# A nanobody at the loops and strands of Hcp

One loop glutamate stands out at this site, where four consecutive residues of the starting nanobody form hydrogen bonds with it. It belongs to the target, the type VI secretion system needle protein Hcp from Cytophagales. All structures and binding outcomes here are computed predictions, not measurements.

Target sequence: MASFSAVFSAAGSEECEVVSCNYSFNQTTDDKGRPSSVVQGGTIKCTIVSTDSTKLISWMLDPYKRADGKIVFKRADQDSKMKEIDFKEAYCVSYTENFDARGDQTQASMTLSLVISANKIDVNGATLDNKWV

Starting nanobody: QVQLQESGGGLVQAGGSLRLSCAASRSLDDILRTNWYRQPPGMQRELVATIGLFGTIKYADSVKGRFTISRDRARNTVYLQMNSLKPEDTGVYYCNARVQEYSAGRWENYWGQGTQVTVSS

Computed backbone of the complex, before any changes:
């Protein structure tokens, strides 16, 4: 069923399985459909399978810490990556752990949902730089 | 469905070296992490070393500085170089990998059959 896999690492954490991920870029437009703002973006929402590492919670609990990370997506039918998202100088701005037991699993699973606000985000070589100080 | 084959075990004198190999039937790009475990005689299996997809490496404290985990992506093989071996390192060494199973839509754990390492004093 799944057509891809994705792996996350940030703030020096070990590699984590990705359950879901989204990010977006936006501009306002004028009444003729032309861009009327700079591109807005750099927010990544990602749910991963929790590990026992403290690196990610430490990142969240330090409101001044900026860290780097990446998410790599790979298609089921290829032995190469499909997409890489690199984020740099990023804050962890939301950290939510969830326990979700399913009937056919022998071990309870715990997932971690993160919201990441990045100064720089690169998607396969295309870069947004928010130019924070 | 995934095959992991360990090799390189044997009998060695204390202070000697061995290199273990774990050959996978899948690309290492489909493997989140590969672990080496060992089970000493009469004891529980314990983690020795880990290498992850992005190259993250961890060692048990008892082997730091003596053992080195590495990989060869072209051969789909993970290695454990064991130097300065001690009798306490004796045990069955197992390869374990967490592999993406696209047809199942999940990551699954696989184990090899194990290879015996015996360190004589």
């Amino acid at each position: 069923m799944a057509s891809f896999s994705a792996v996350f690492s940030a703030a020096g954490s070990e590699e984590c399985e990705v359950v879901s991920c989204n990010y977006s870029f936006n501009q306002t437009t004028d009444d003729k459909g032309r861009p009327s703002s700079v591109v807005q973006g750099g927010t990544i929402k990602c749910t991963i399978v929790s590990t026992d590492s403290t690196k990610l919670i430490s990142w969240m609990l330090d409101p001044y810490k900026r860290a780097d990370g990446k998410i790599v997506f790979k298609r089921a039918d290829q032995d190469s990556k499909m997409k890489e998202i690199d984020f740099k100088e990023a804050y962890c701005v939301s950290y939510t752990e969830n326990f979700d037991a399913r009937g056919d699993q022998t071990q309870a699973s715990m997932t971690l949902s993160l919201v990441i606000s990045a100064n720089k985000i690169d998607v396969n070589g295309a870069t947004l730089d928010n130019k924070w100080v | 469905q995934v095959q992991l084959q360990e090799s390189g075990g044997g009998l060695v004198q204390a202070g000697g070296s061995l290199r273990l190999s774990c050959a996978a039937s899948r690309s290492l790009d489909d493997i989140l992490r590969t672990n080496w475990y060992r089970q000493p005689p009469g004891m529980q299996r314990e983690l020795v070393a880990t290498i992850g997809l992005f190259g993250t490496i961890k060692y048990a404290d008892s082997v730091k500085g003596r053992f080195t985990i590495s990989r060869d992506r072209a051969r789909n093989t993970v290695y454990l170089q064991m130097n300065s071996l001690k009798p306490e390192d004796t045990g069955v060494y197992y390869c374990n990998a967490r592999v993406q199973e696209y047809s199942a839509g999940r990551w699954e754990n696989y184990w090899g059959q194990g290879t015996q390492v015996t360190v004589s004093s």

That glutamate is Hcp Glu15. Numbering is sequential along each chain, not by an antibody scheme, and residues belong to the nanobody unless assigned to Hcp. Each mutant is built from and compared with the incumbent, the best design so far.

## CDR2 and the Hcp glutamate loop

What does G52R do at a glycine that only grazes Hcp Glu15?

Predicted binding is sharply reduced. The mutant has no reliable placement on the target. Although arginine complements the acidic loop in charge, there may be no room for its long side chain.

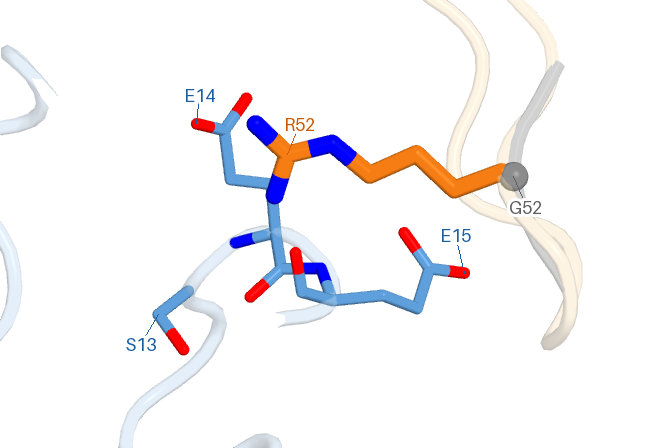
G52R overlaid on the earlier pose near Hcp Glu14 and Glu15, with the old residue gray, the new one orange and target residues blue. Dashes in these pictures mark polar contacts in a single prediction; the discussion ignores those that don't recur across predictions.

Phe54 lies against Hcp Val7, Ser9, Glu15, Lys70 and Val72, and makes a backbone hydrogen bond to that glutamate. How does F54N fare?

It is predicted to diminish binding greatly, and no convincing complex emerges. Small, polar asparagine probably cannot cover the two valines as the ring does. The starting design remains the incumbent.

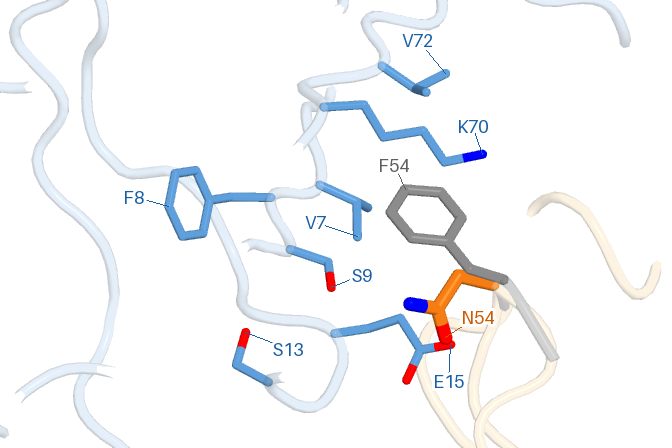
F54N overlaid on the earlier pose near Hcp Val7, Glu15 and Val72.

## CDR3 near the Hcp N-terminus

Tyr102 rests on Hcp Arg75 and Ala76, while Gly105 has no consistent partner. What follows from combining Y102K and G105P?

Predicted binding is improved, and both edits carry forward. Lys102 just brushes Hcp Met1, Ser3 and Ala76, Pro105 skims Hcp Ser3 and Phe4, and Asp29 loses its backbone hydrogen bond to Hcp Lys74. These contacts do not explain the gain. Proline may stiffen the loop, but this mutant cannot separate the two edits.

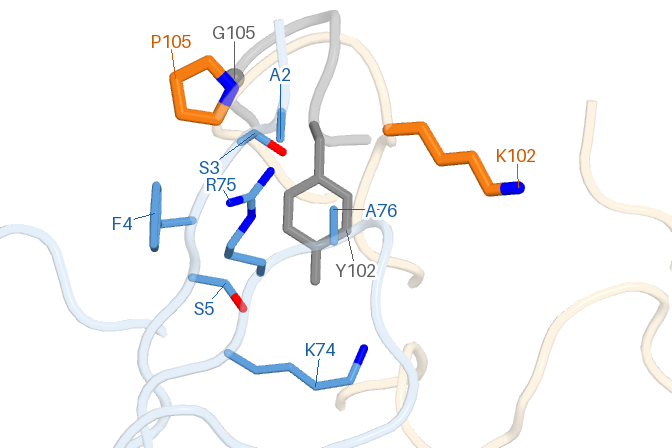
Y102K and G105P with Hcp Ser3, Phe4, Arg75 and Ala76.

What if K102Y restores tyrosine in place of the lysine brushing Hcp Met1, Ser3 and Ala76?

Predicted binding is heavily reduced, with no dependable pose. Lysine therefore matters in this background, perhaps because the proline-containing loop, as it stands, cannot seat the ring.

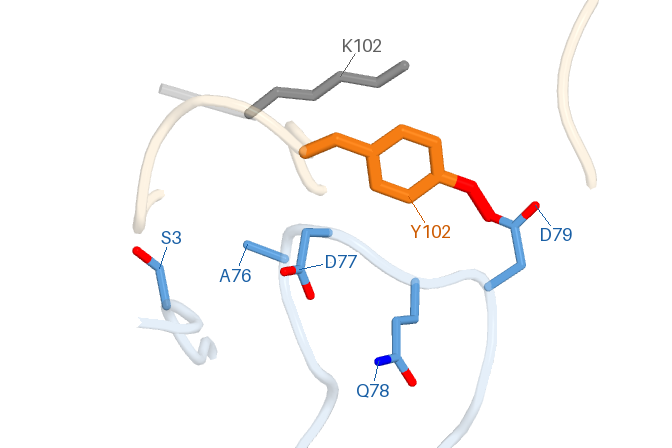
K102Y with Hcp Ser3, Ala76 and Asp79.

## The patch around Hcp Val7

In the incumbent, Phe54 still spans Hcp Val7, Val72 and their neighbors. What happens with F54S?

Predicted binding is greatly reduced, and the mutant finds no settled position. Serine, tiny and polar, presumably leaves the hydrophobic patch uncovered.

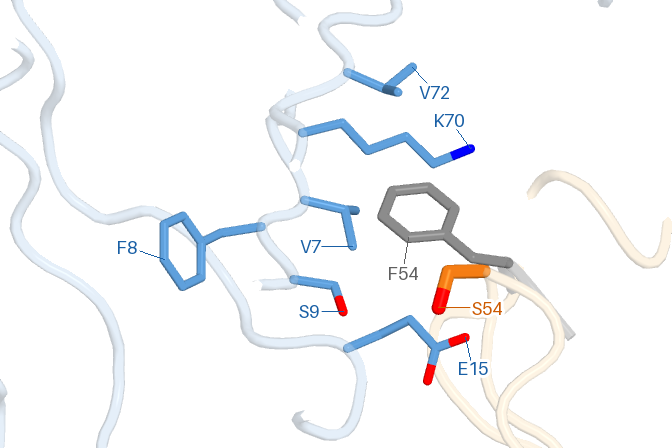
F54S overlaid on the earlier pose near Hcp Val7, Glu15 and Val72.

Leu53 sits against Hcp Val7 and makes a backbone hydrogen bond to Hcp Glu15. What is the effect of L53V?

The edit is predicted to diminish binding steeply, and the nanobody's position becomes uncertain. Valine is also hydrophobic, but it is shorter and branches nearer the backbone, so it may miss its partner or distort the loop.

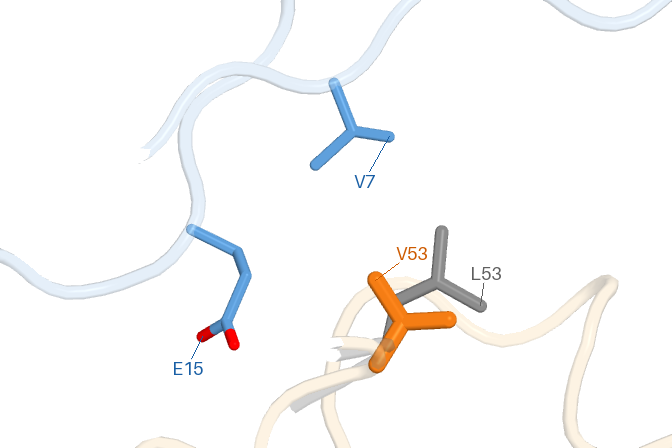
L53V with Hcp Val7 and Glu15.

With Lys102 and Pro105 present, what comes of using F54N to replace the ring over Hcp Val7 and Val72?

Again predicted binding is sharply reduced, without a trustworthy complex. The altered CDR3 apparently cannot make up for the missing ring.

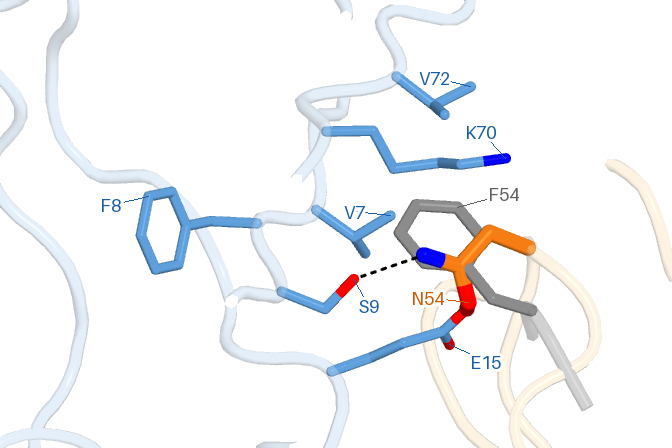
F54N with Hcp Val7, Glu15 and Val72.

Trp107 lies along Hcp Ser5, Val7 and Glu17, sharing that valine with Phe54. How do F54M and W107Y fare together?

The pair is predicted to diminish binding severely, leaving no clear pose. Flexible methionine and the smaller tyrosine ring may both fit the patch less closely, though neither can be blamed alone.

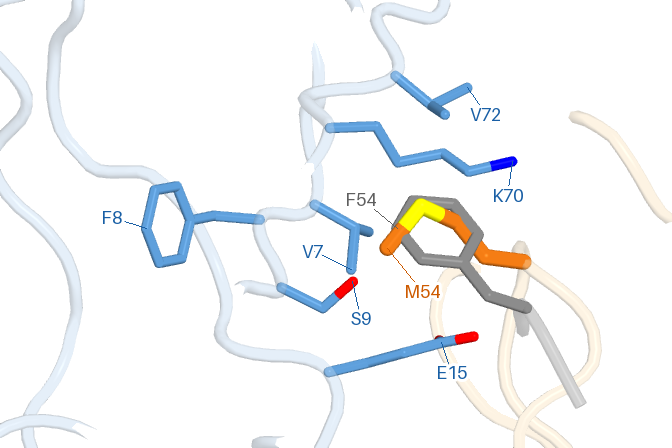
F54M with Hcp Val7, Lys70 and Val72.

## The flanks at Hcp Ala76 and Glu17

What does K102S do to the light contact between Lys102 and Hcp Met1, Ser3 and Ala76?

Predicted binding is much reduced, and the placement is unreliable. The lysine's sparse contacts do not account for so large a loss, although its length or charge may contribute.

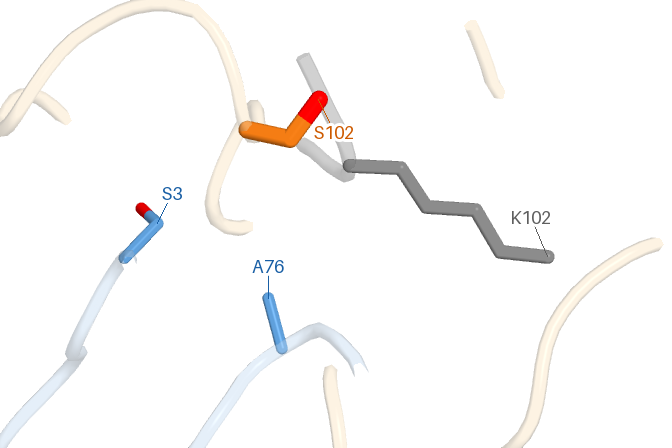
K102S with Hcp Ser3 and Ala76.

Arg98 leans on Hcp Glu17 and forms a salt bridge with it. What follows from R98H?

This edit is predicted to diminish binding greatly, with no credible arrangement of the two proteins. Histidine is shorter and mostly uncharged at neutral pH, so it probably cannot sustain the salt bridge.

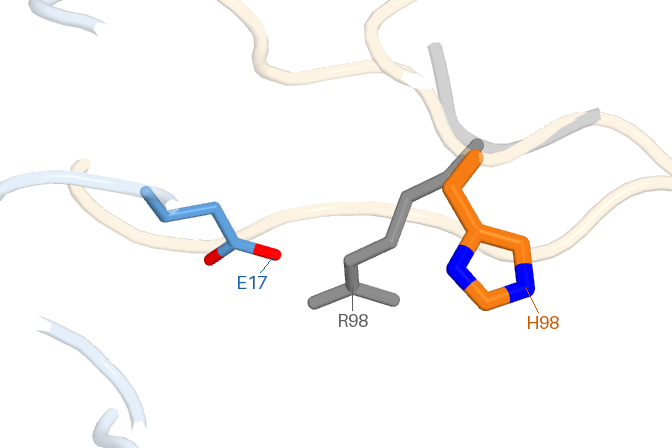
R98H overlaid on the earlier pose near Hcp Glu17.

Gly55 makes a backbone hydrogen bond to Hcp Glu15, while Gln100 touches Hcp Ser5 and Ala76 and hydrogen-bonds to the serine. What do G55E and Q100I bring?

Predicted binding is steeply reduced, and no firm pose results. Glutamate may be repelled by the acidic loop, or branched isoleucine may fit poorly beside Hcp Ser5. Their effects cannot be told apart.

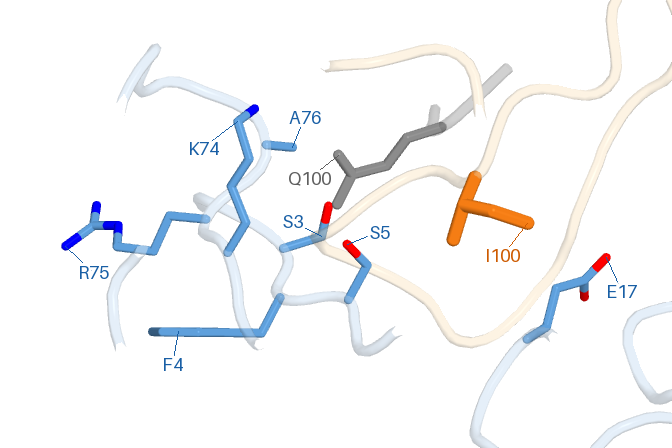
Q100I overlaid on the earlier pose near Hcp Phe4, Ser5 and Ala76.

What if Q100F alone replaces that glutamine beside Hcp Ser5 and Ala76?

It is predicted to boost binding, and Phe100 joins Lys102 and Pro105 in the incumbent. The ring gives up the hydrogen bond but keeps both neighbors and reaches Hcp Phe4. Lys102 now settles against Hcp Ala76. The added nonpolar contact seems to outweigh both the lost bond and a new approach of Asp30 to the like-charged Hcp Asp79.

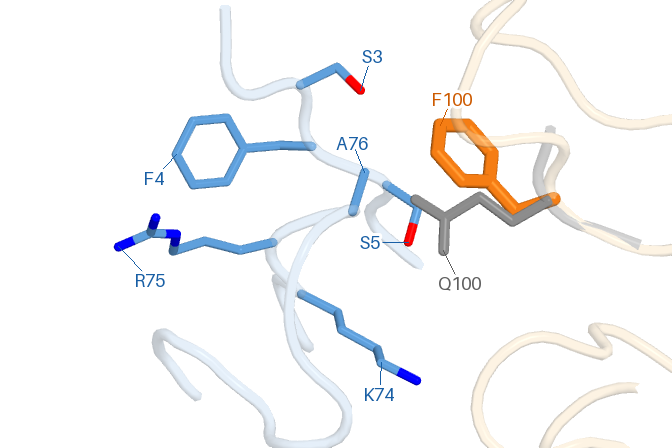
Q100F with Hcp Phe4, Ser5 and Ala76.

## CDR1 and CDR2 around Hcp Glu15

Asp29 grazes Hcp Lys74, and Arg33 hydrogen-bonds to the backbone of Hcp Glu15. What is the result of D29T with R33K?

Predicted binding is heavily reduced, and the complex is poorly defined. Lysine keeps the charge but may lack the reach and hydrogen-bonding geometry of arginine. The threonine could also be responsible.

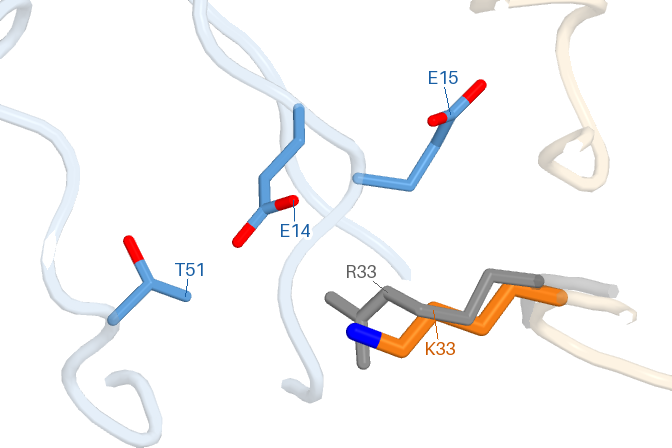
R33K with Hcp Glu14, Glu15 and Thr51.

How does L53W fare at the leucine that meets Hcp Val7 and bonds through its backbone to Hcp Glu15?

It is predicted to diminish binding sharply. Tryptophan keeps both interactions and adds Hcp Val72, while Leu32 gains contact with Hcp Cys16. The contacts leave the loss unexplained, though the bulky ring may strain a position suited to leucine.

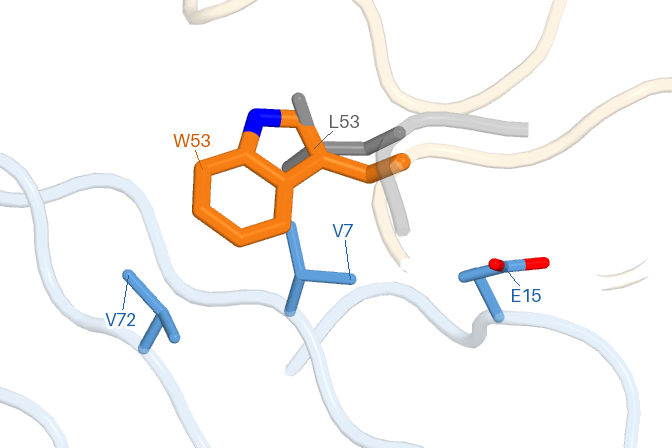
L53W with Hcp Val7, Glu15 and Val72.

Gly52 skims Hcp Glu15, and Phe54 covers Hcp Val7 and Val72. What happens when G52L accompanies F54W?

Predicted binding is greatly reduced, with no dependable placement. Both edits add bulk, and either could crowd CDR2 away from the glutamate.

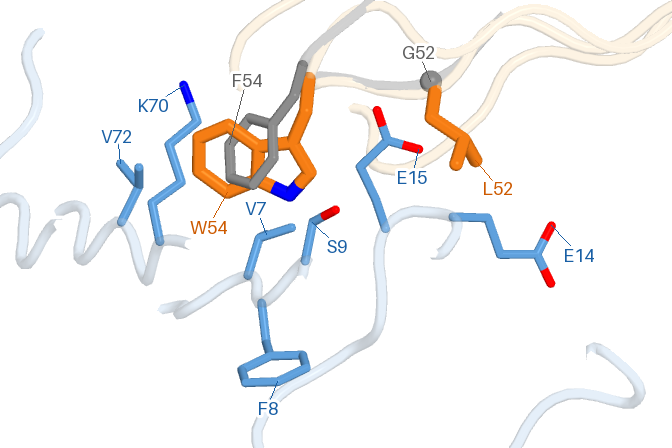
F54W and G52L overlaid on the earlier pose near Hcp Val7, Glu15 and Val72.

## From Hcp Arg75 to the valine patch

Lys102 now rests on Hcp Ala76, with Phe100 nearby. What does K102Y do in this setting?

Predicted binding is improved, and this mutant becomes the incumbent. Tyr102 lies on Hcp Arg75 and Ala76 and makes a backbone hydrogen bond to Hcp Ser3. Asp29 closes onto Hcp Lys74, and Asp30 is no longer near Hcp Asp79. The same edit was very costly alongside Gln100, so Phe100 probably positions the loop to receive the tyrosine.

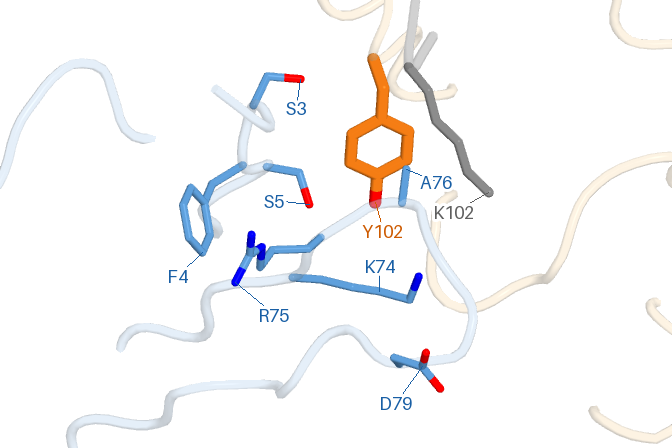
K102Y with Hcp Ser3, Arg75 and Ala76.

What is the effect of F54I on the ring's place among Hcp Val7, Ser9, Glu15, Lys70 and Val72?

Predicted binding is severely reduced. Isoleucine retains all these partners except Hcp Ser9, but Leu32 parts from Hcp Glu15 and Glu17, and Asp29 from Hcp Lys74. New contacts, including a salt bridge from Arg33 to Hcp Glu17, do not compensate. The patch seems to need the shape of phenylalanine as well as its hydrophobicity.

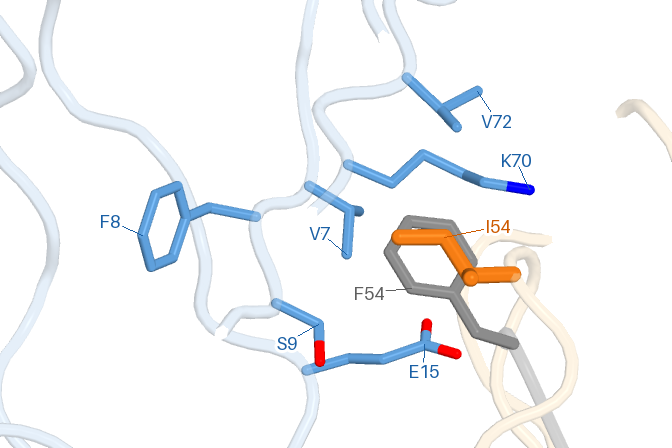
F54I with Hcp Val7, Ser9 and Val72.

## The whole interface

The best design carries Q100F and G105P, with position 102 back at tyrosine. Its predicted binding is greatly improved over the start, and its interface is modelled with confidence.

Final nanobody: QVQLQESGGGLVQAGGSLRLSCAASRSLDDILRTNWYRQPPGMQRELVATIGLFGTIKYADSVKGRFTISRDRARNTVYLQMNSLKPEDTGVYYCNARVFEYSAPRWENYWGQGTQVTVSS

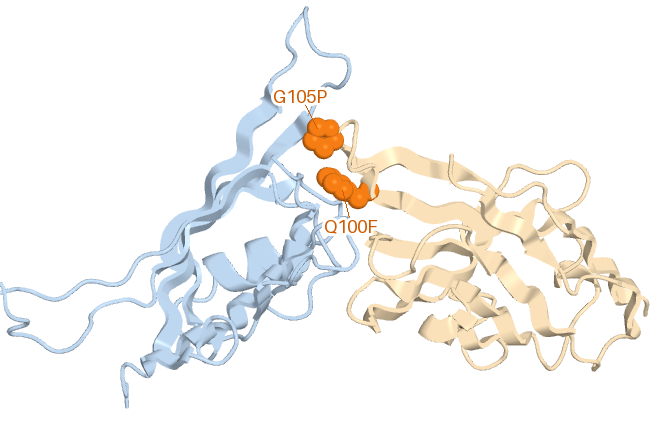
The final complex, with Hcp pale blue, the nanobody pale orange and the Q100F and G105P side chains as orange spheres.

The predictions favor a CDR2 whose backbone, from Leu53 to Thr56, holds Hcp Glu15. Hydrophobic Leu32, Leu53, Phe54 and Trp107 gather around Hcp Val7, and every alternative tried at 53 or 54, alone or paired, does far worse. Complementary charges surround them: Arg33 and Lys58 meet Hcp Glu14, Arg98 meets Hcp Glu17, and Asp30 meets Hcp Lys74.

In CDR3, they favor phenylalanine at 100 against Hcp Phe4 and Ser5, together with Tyr102 on Hcp Arg75 and Ala76 and Pro105 on Hcp Ser3. They argue against bulk at Gly52, resizing Leu53, replacing Phe54, giving up the charge at 98, and pairing Tyr102 with Pro105 while glutamine remains at 100.